Nanobody substitutions against Immunity protein 35

The target was Immunity protein 35 from Agrococcus, possibly a single domain of it.

Target sequence: MDAEREASPGISRERALEIVRLMLDALEAQSGARYAIFDGERGIDGILDHGDVWIVVWNAADFVATGDARRMLIGAGPYLVAKDDGAVAMLPSAFPVDEGVSRWRASRGR

Starting nanobody, numbered sequentially along the chain: DVQLVESGGGLVQPGGSLRLSCAASESIFRGSTMAWYRQGPGEQRELVAVIFSDGGAAYADSVKGRFTISRDNAKNMVYLLMSNLRPEDTAVYYCNRGRKSPWGQGTQVTVSS

Co-folded model of the target and the binder:
Amino acid sequence: MDAEREASPGISRERALEIVRLMLDALEAQSGARYAIFDGERGIDGILDHGDVWIVVWNAADFVATGDARRMLIGAGPYLVAKDDGAVAMLPSAFPVDEGVSRWRASRGR
Amino acid sequence: DVQLVESGGGLVQPGGSLRLSCAASESIFRGSTMAWYRQGPGEQRELVAVIFSDGGAAYADSVKGRFTISRDNAKNMVYLLMSNLRPEDTAVYYCNRGRKSPWGQGTQVTVSS
């Protein structure tokens, strides 16, 4: 079993966060609202290592900062960033992350 | 004081190719991640491709395998090579470094028979 197949140039944790910030910048430009990636302070990690993908969790900046449910943006699905090729997609918020990733993998042939 | 300029758009038939260019000032370009975005009629602006300062790239799932982003650090240029174009690729394309950089006027790409 190969214990060390590292050295592939892939998308790092830092780069995944940067990519998603760029996506949020585009959304802000259209909506006029402010968005943020979670920072872990309220028990919600902003980025999860999901094996071959990163999962980046975000919401309205006011909700991220305060935890005030009245500020929460409904339908803000997490972003998926593929580690090997950098493909990016927003996952549906209606599914658990594992299911969202599985559906995304199935759809790539489309 | 122009910071970046997009160019290279035009009218193309489905299946065709175009290469977009982004000329940026050295102060915007040096050491920065650069990106292409697009906005179709009545649609939200979306990220299309990203190129990091070392040449690493990332793509929206919808364009992966058809579009290639590249950069020329000596000329402070970013390019987007678009192949196998479809009508749904019709949009104004914008180059930006993200964060608080001003948006340019963009360059129109129209894919139509």

All structures and binding effects reported here were computed, and it would take experiments to confirm them.

Round 1. Asp54→Ser, in the binder's CDR2, ranked worse than the starting sequence. Asp54 had formed a salt bridge with Arg15 on a target helix. Serine still hydrogen-bonded to that arginine, but a neutral hydroxyl probably could not replace the attraction between opposite charges. The starting sequence remained the parent.

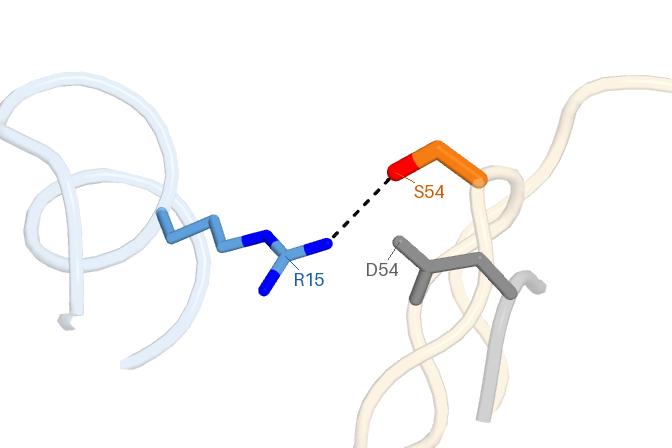
Asp54→Ser beside target Arg15, with the old side chain in gray, the new one in orange and target residues in blue. The close-ups each come from a single predicted structure, whose polar contacts are dashed; the text counts only contacts that most of the models share.

Round 2. Thr33→Lys in CDR1 and Asp54→Tyr in CDR2 together underperformed badly in silico. Thr33 had rested against target Glu18 and hydrogen-bonded to it, while Asp54 had paired with target Arg15. The variant could not be placed reliably on the target, so its contacts were unknown. Neither substitution could be blamed individually, and both were dropped.

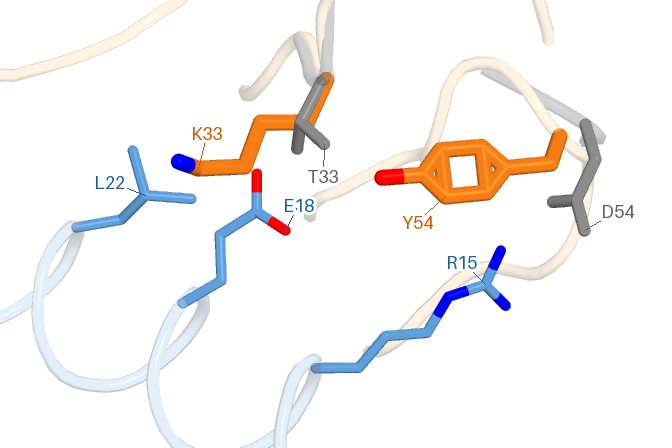
Thr33→Lys and Asp54→Tyr overlaid on the parent's pose, near target Arg15, Glu18 and Leu22.

Round 3. Phe52→Trp, in CDR2, was computed to be favorable. Phenylalanine had lain against Arg15, Glu18 and Ile19 on the target helix. Tryptophan stayed against Arg15 and Ile19 and formed a hydrogen bond to Glu18. Its indole ring offers both a broad nonpolar face and an NH donor, which plausibly suited this mix of hydrophobic and charged surface. The variant became the parent sequence.

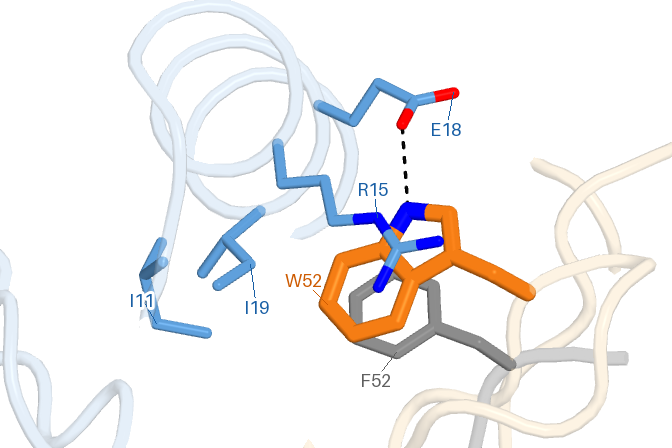
Phe52→Trp among target Ile11, Arg15, Glu18 and Ile19.

Round 4. With Asp54→Leu, the binder was far less likely to bind, by the model, and the substitution was discarded. No dependable binding arrangement emerged. Leucine is close to aspartate in size but can form neither a salt bridge nor a side-chain hydrogen bond, so it presumably left target Arg15 without its partner.

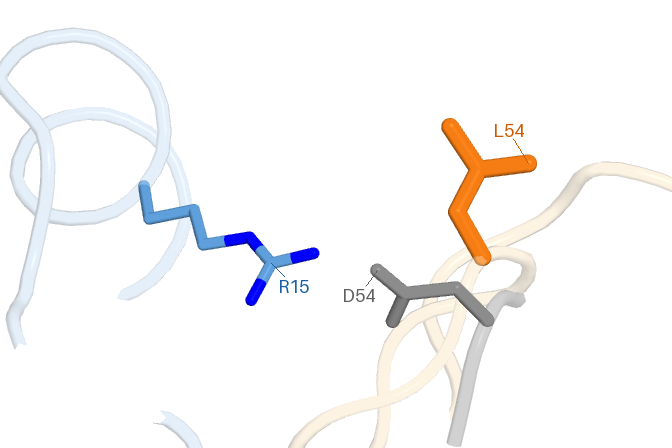
Asp54→Leu overlaid on the parent's pose, beside target Arg15.

Round 5. Gly56→Gln, in CDR2, outperformed the parent sequence in silico. Glycine had only grazed target Arg15. Glutamine hydrogen-bonded to that residue and reached a target loop, bonding to the backbone of Pro9 and Gly10 and leaning on Ile11. Elsewhere, the binder's Gln44, Trp52 and Ala58 gained packing, while Tyr37 lost its hydrogen bond to the target Leu22 backbone and Lys64 its salt bridge with target Asp85. The reach of the long, polar side chain apparently outweighed those losses, and Gln56 was carried forward.

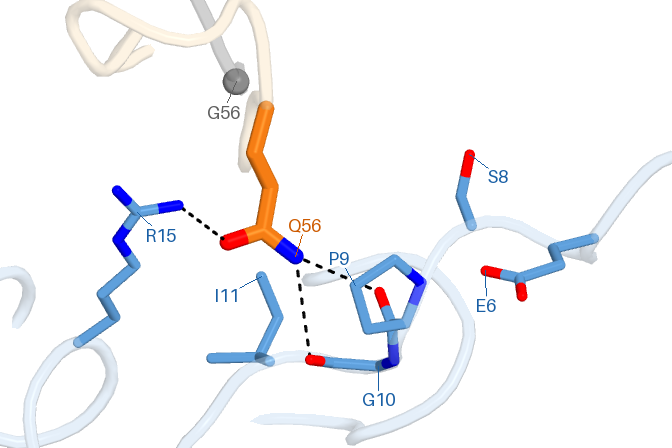
Gly56→Gln with target Pro9, Gly10, Ile11 and Arg15.

Round 6. Asp54→Asn ranked far below the parent sequence and was not kept. Asparagine preserved the shape of aspartate, but the salt bridge to target Arg15 became a neutral hydrogen bond. Binder Tyr59 also lost its backbone pairing with Gly86 and Val88 on a target strand, and Ala58 left target Ile19. Binder Lys64 regained its salt bridge and Gln56 gained packing, without rescuing the design. The close match in shape suggested that charge was what mattered at position 54.

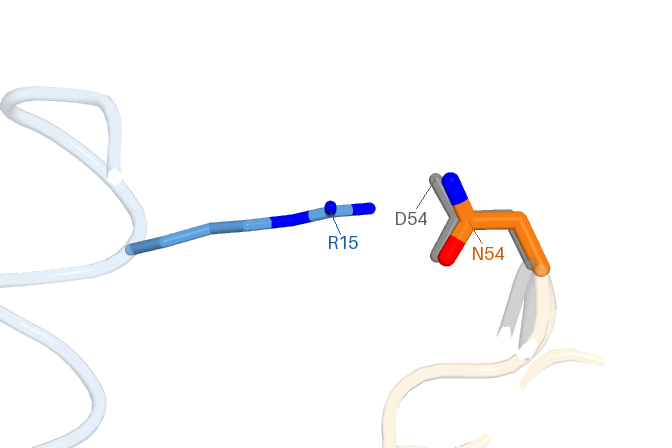
Asp54→Asn next to target Arg15.

Round 7. Ala58→Gln, in CDR2, left the ranking essentially unchanged. Like alanine, glutamine contacted target Ile19 and Gly86, and it added a hydrogen bond to the Gly86 backbone. However, binder Tyr59 lost its own bond to that residue, and Trp52 and Gln56 each gave up some packing, while Ala35 and Tyr37 gained contact with target Leu22. Gains and losses appeared to cancel, and the parent sequence was retained.

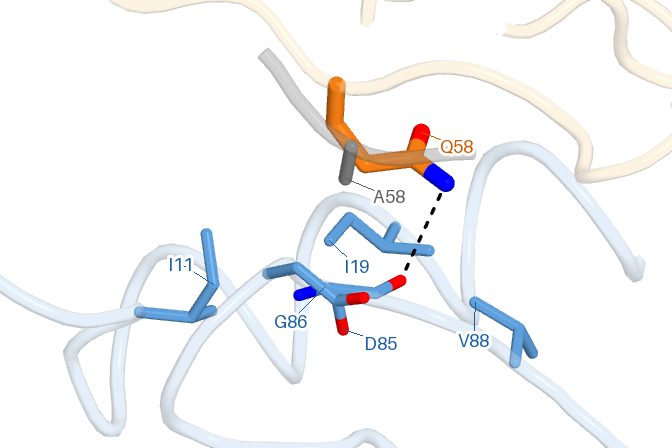
Ala58→Gln with target Ile11, Ile19, Asp85, Gly86 and Val88.

Round 8. Ala58→Trp in CDR2, combined with Arg99→Lys in CDR3, made the design more likely to bind, by the model. Where alanine had reached only target Ile19 and Gly86, tryptophan also covered Met23 and Val88 and hydrogen-bonded to the Gly86 backbone, spanning helix and strand. Arg99 had formed salt bridges with target Asp25 and Glu28, but had also sat near the like charges of target Arg21 and Arg34. Lys99 made no lasting contact.

Binder Ala35 and Tyr37 also engaged target Leu22, while Gln56 let go of target Gly10 and Ile11, and Trp52 lost its packing against target Glu18. Greater hydrophobic burial or relief of repulsion could each have helped, and this round did not separate them. Both substitutions entered the parent sequence.

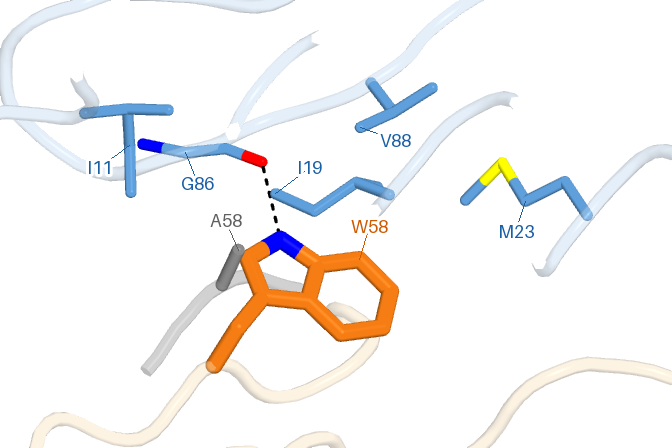
Ala58→Trp among target Ile11, Ile19, Met23, Gly86 and Val88.

Round 9. Gly98→Leu, in CDR3, was computed to be roughly neutral. Glycine had scarcely reached target Leu22, whereas leucine settled against Glu18, Arg21 and Leu22. Binder Thr33 meanwhile lost its hydrogen bond to target Glu18, which may have offset the added packing. Gly98 was retained.

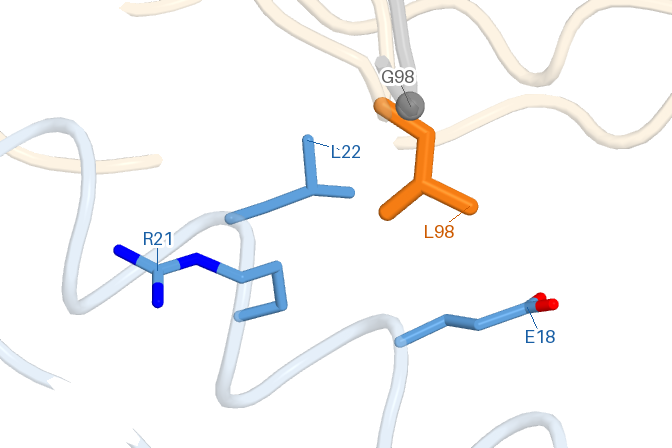
Gly98→Leu against target Glu18, Arg21 and Leu22.

Round 10. Trp58→Leu was computed to be unfavorable. Leucine kept contact with target Ile19 and Gly86 and picked up Ile11, but it missed Met23 and Val88 and made no hydrogen bond to the Gly86 backbone. Binder Arg45 also came away from target Ala26. Hydrophobic character alone seemed insufficient without the breadth and donor group of the indole, and Trp58 stayed.

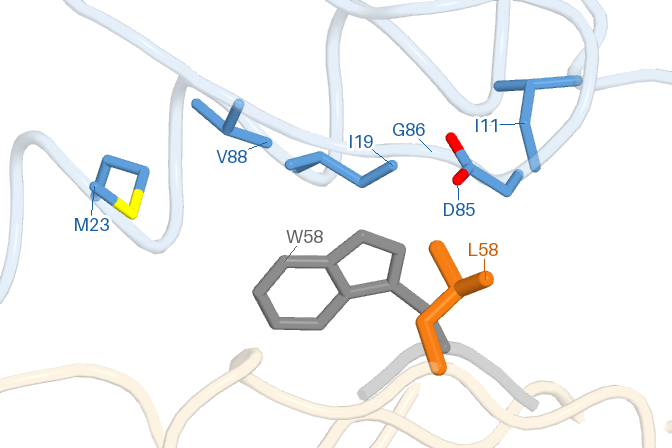
Trp58→Leu with target Ile11, Ile19, Met23, Gly86 and Val88.

Round 11. Gly98→Pro ranked level with the parent sequence and was not adopted. Proline made firmer contact with target Leu22 than glycine had. Binder Gln56 gained contacts with target Gly10 and Arg15, and the Lys99 backbone bonded to target Asp25. The contacts did not explain why these additions brought no benefit.

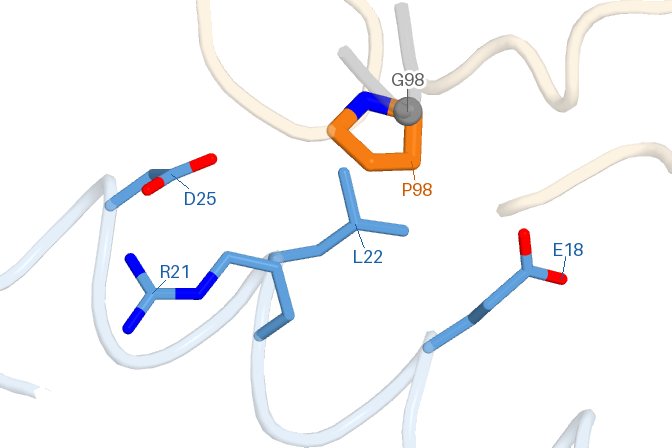
Gly98→Pro near target Glu18, Arg21, Leu22 and Asp25.

Round 12. Trp58→Ser underperformed in silico and was rejected. Serine touched only target Gly86, giving up the hydrogen bond and the nonpolar contacts with Ile19, Met23 and Val88. Among other shifts, binder Asp61 came close to the like charge of target Asp85. Together with the leucine variant, this showed that tryptophan contributed to the predicted binding of the parent, probably by covering that hydrophobic patch.

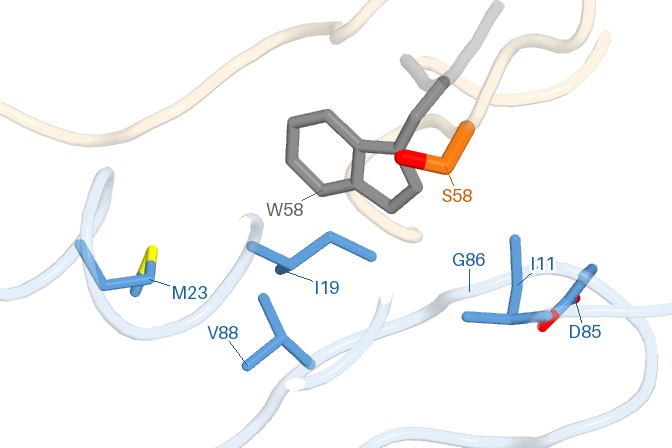
Trp58→Ser with target Ile19, Met23, Asp85, Gly86 and Val88.

Round 13. Arg97→Lys, in CDR3, made no appreciable difference in silico. Both side chains carry a positive charge, and each only brushed target Leu22. A conservative exchange at the margin of the interface presumably had little to alter, and Arg97 was kept.

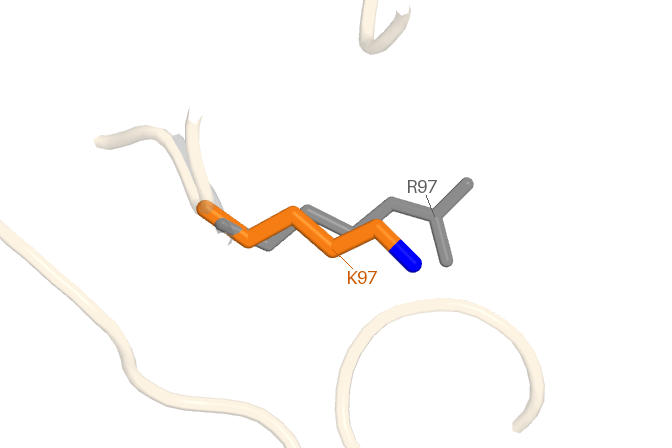
Arg97→Lys, with no target residue near enough to be drawn.

Round 14. With Thr33→Asn, in CDR1, the design was about as likely to bind as before, by the model. Threonine's hydrogen bond to target Glu18 disappeared, and asparagine only skimmed Glu18 and Leu22. Binder Trp52 gained packing against Glu18 and Gln56 bonded to the target Gly10 backbone, while Arg45 left target Ala29. The threonine bond thus seemed dispensable or easily compensated. The parent sequence was unchanged.

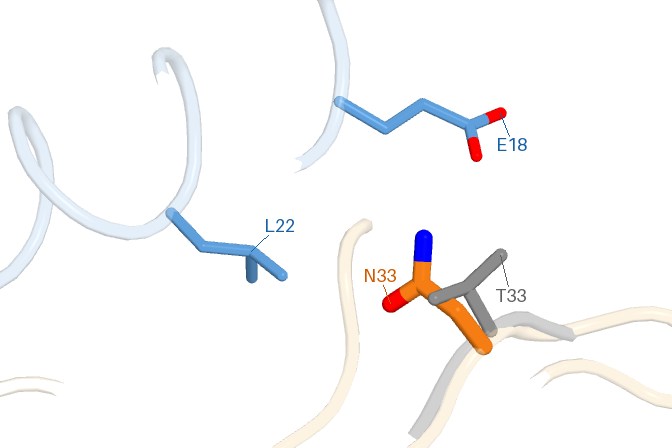
Thr33→Asn near target Glu18 and Leu22.

Round 15. Thr33→Glu in CDR1 with Trp52→Gln in CDR2 was computed to be strongly unfavorable. Both original residues had hydrogen-bonded to target Glu18, and the tryptophan had also covered target Arg15 and Ile19. No trustworthy complex was obtained for the variant. Repulsion between binder Glu33 and target Glu18 was one possible cause and loss of the aromatic surface another, but they could not be distinguished. Neither substitution was kept.

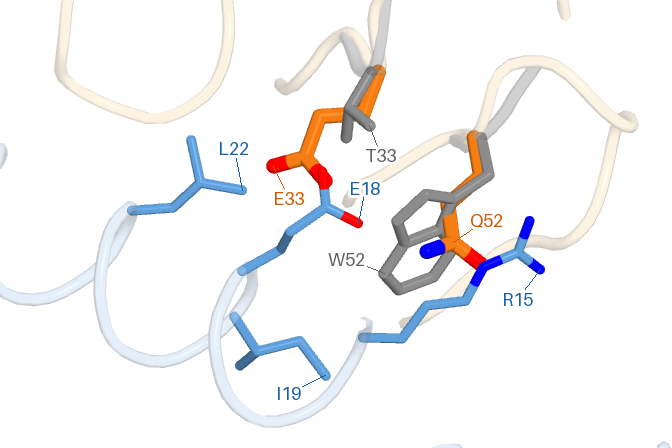
Thr33→Glu and Trp52→Gln overlaid on the parent's pose, with target Arg15, Glu18, Ile19 and Leu22.

Round 16. Asp54→Arg ranked worse than the parent sequence and was discarded. The salt bridge with target Arg15 vanished and the new arginine found no stable partner, as might be expected of a positive side chain facing another. Binder Gln56 gained packing against Arg15, while Trp58 lost touch with target Val88. The contacts left unexplained why reversing the charge cost less than leucine or asparagine had.

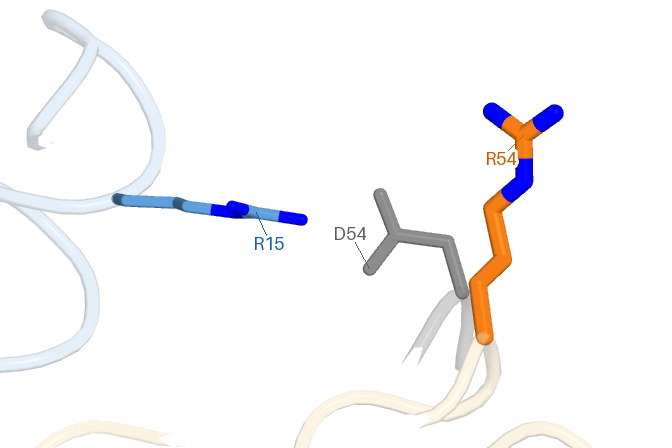
Asp54→Arg near target Arg15.

Round 17. Thr33→Met performed on a par with the parent sequence in silico. Methionine traded the hydrogen bond to target Glu18 for packing against Glu18 and Leu22, while binder Ala35 lost its contact with Leu22. The exchange of polar for nonpolar contact appeared to be an even one, and Thr33 remained.

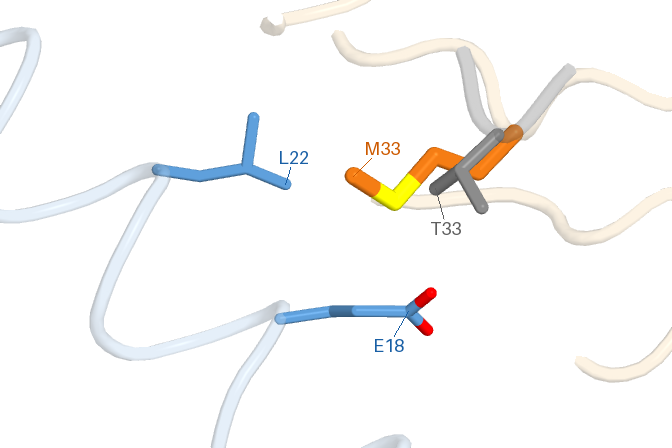
Thr33→Met against target Glu18 and Leu22.

Round 18. Asp54→Asn, now made in the parent containing Trp58 and Lys99, left the design much less likely to bind, by the model. This time its position on the target was too uncertain to assign contacts. The improved parent evidently still depended on the charge pairing with target Arg15, and Asp54 was retained.

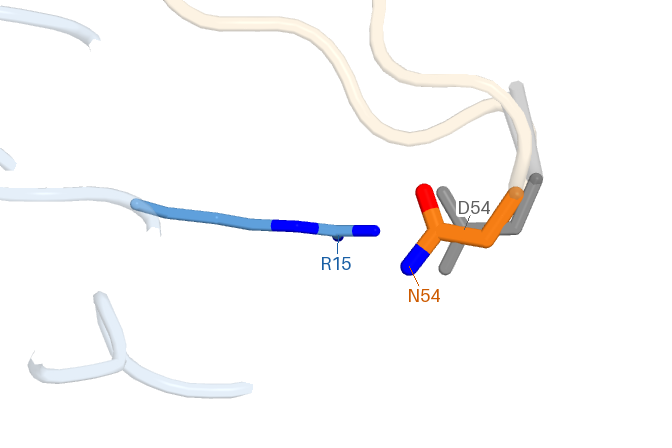
Asp54→Asn overlaid on the parent's pose, next to target Arg15.

Round 19. Thr33→His ranked neither better nor worse to any clear degree, and was not adopted. Histidine lay against target Glu18 and Leu22 without keeping threonine's hydrogen bond. Binder Gln56 gained a bond to the target Gly10 backbone, and Arg45 lost contact with target Ala29. As with asparagine and methionine, position 33 accepted a different side chain without profiting from it.

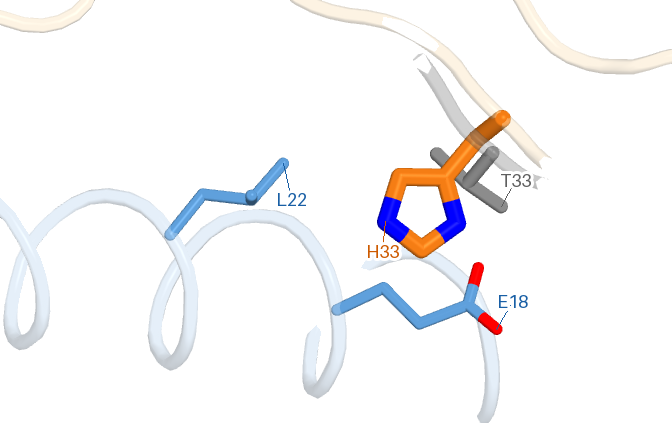
Thr33→His against target Glu18 and Leu22.

The best design was the parent sequence established in round 8, carrying Phe52→Trp, Gly56→Gln, Ala58→Trp and Arg99→Lys. It ranked far better than the starting nanobody, and its interface was predicted with confidence.

Final sequence: DVQLVESGGGLVQPGGSLRLSCAASESIFRGSTMAWYRQGPGEQRELVAVIWSDGQAWYADSVKGRFTISRDNAKNMVYLLMSNLRPEDTAVYYCNRGKKSPWGQGTQVTVSS

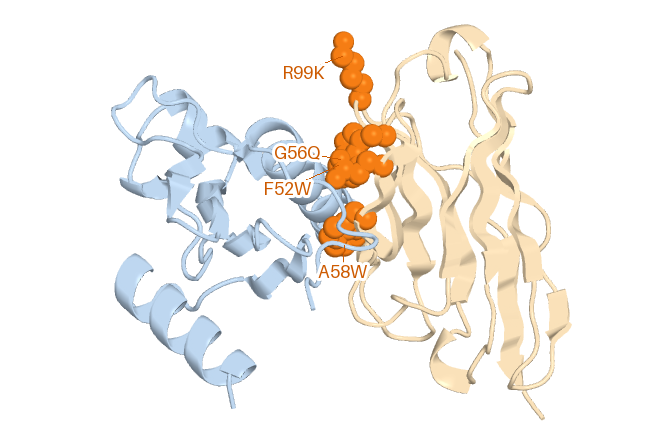
The complete final complex, with the target in pale blue, the binder in pale orange and the side chains that differ from the start as orange spheres.

Overall, the predictions favored a binder anchored through CDR2. They preferred aspartate at position 54, opposite target Arg15, over every neutral or positive replacement tried. At positions 52 and 58 they favored tryptophan, a large aromatic side chain that can also donate a hydrogen bond. Trp52 covered target Arg15 and Ile19 and bonded to Glu18, while Trp58 spanned target Ile19, Met23, Gly86 and Val88. At position 56, a long polar glutamine was preferred to glycine and reached both Arg15 and the Pro9 backbone of the target.

Around this core, the binder's Ala35, Tyr37, Leu47 and Val50 surrounded target Leu22. Its Gln39, Gln44, Arg45 and Trp103 met the target's Ala26 to Gln30 stretch, Lys64 bonded to the target Asp85 backbone, and Lys100 paired with target Glu28. None of these positions was varied, so their individual importance remained untested.

Binder positions 33, 97 and 98 tolerated the single substitutions tried but offered no gain, even where contacts were added. Charged residues at position 33 appeared only in poorly ranked pairs, and Lys99 was never tested alone. The predictions argued most clearly against removing the negative charge at position 54 or replacing Trp58 with a smaller side chain.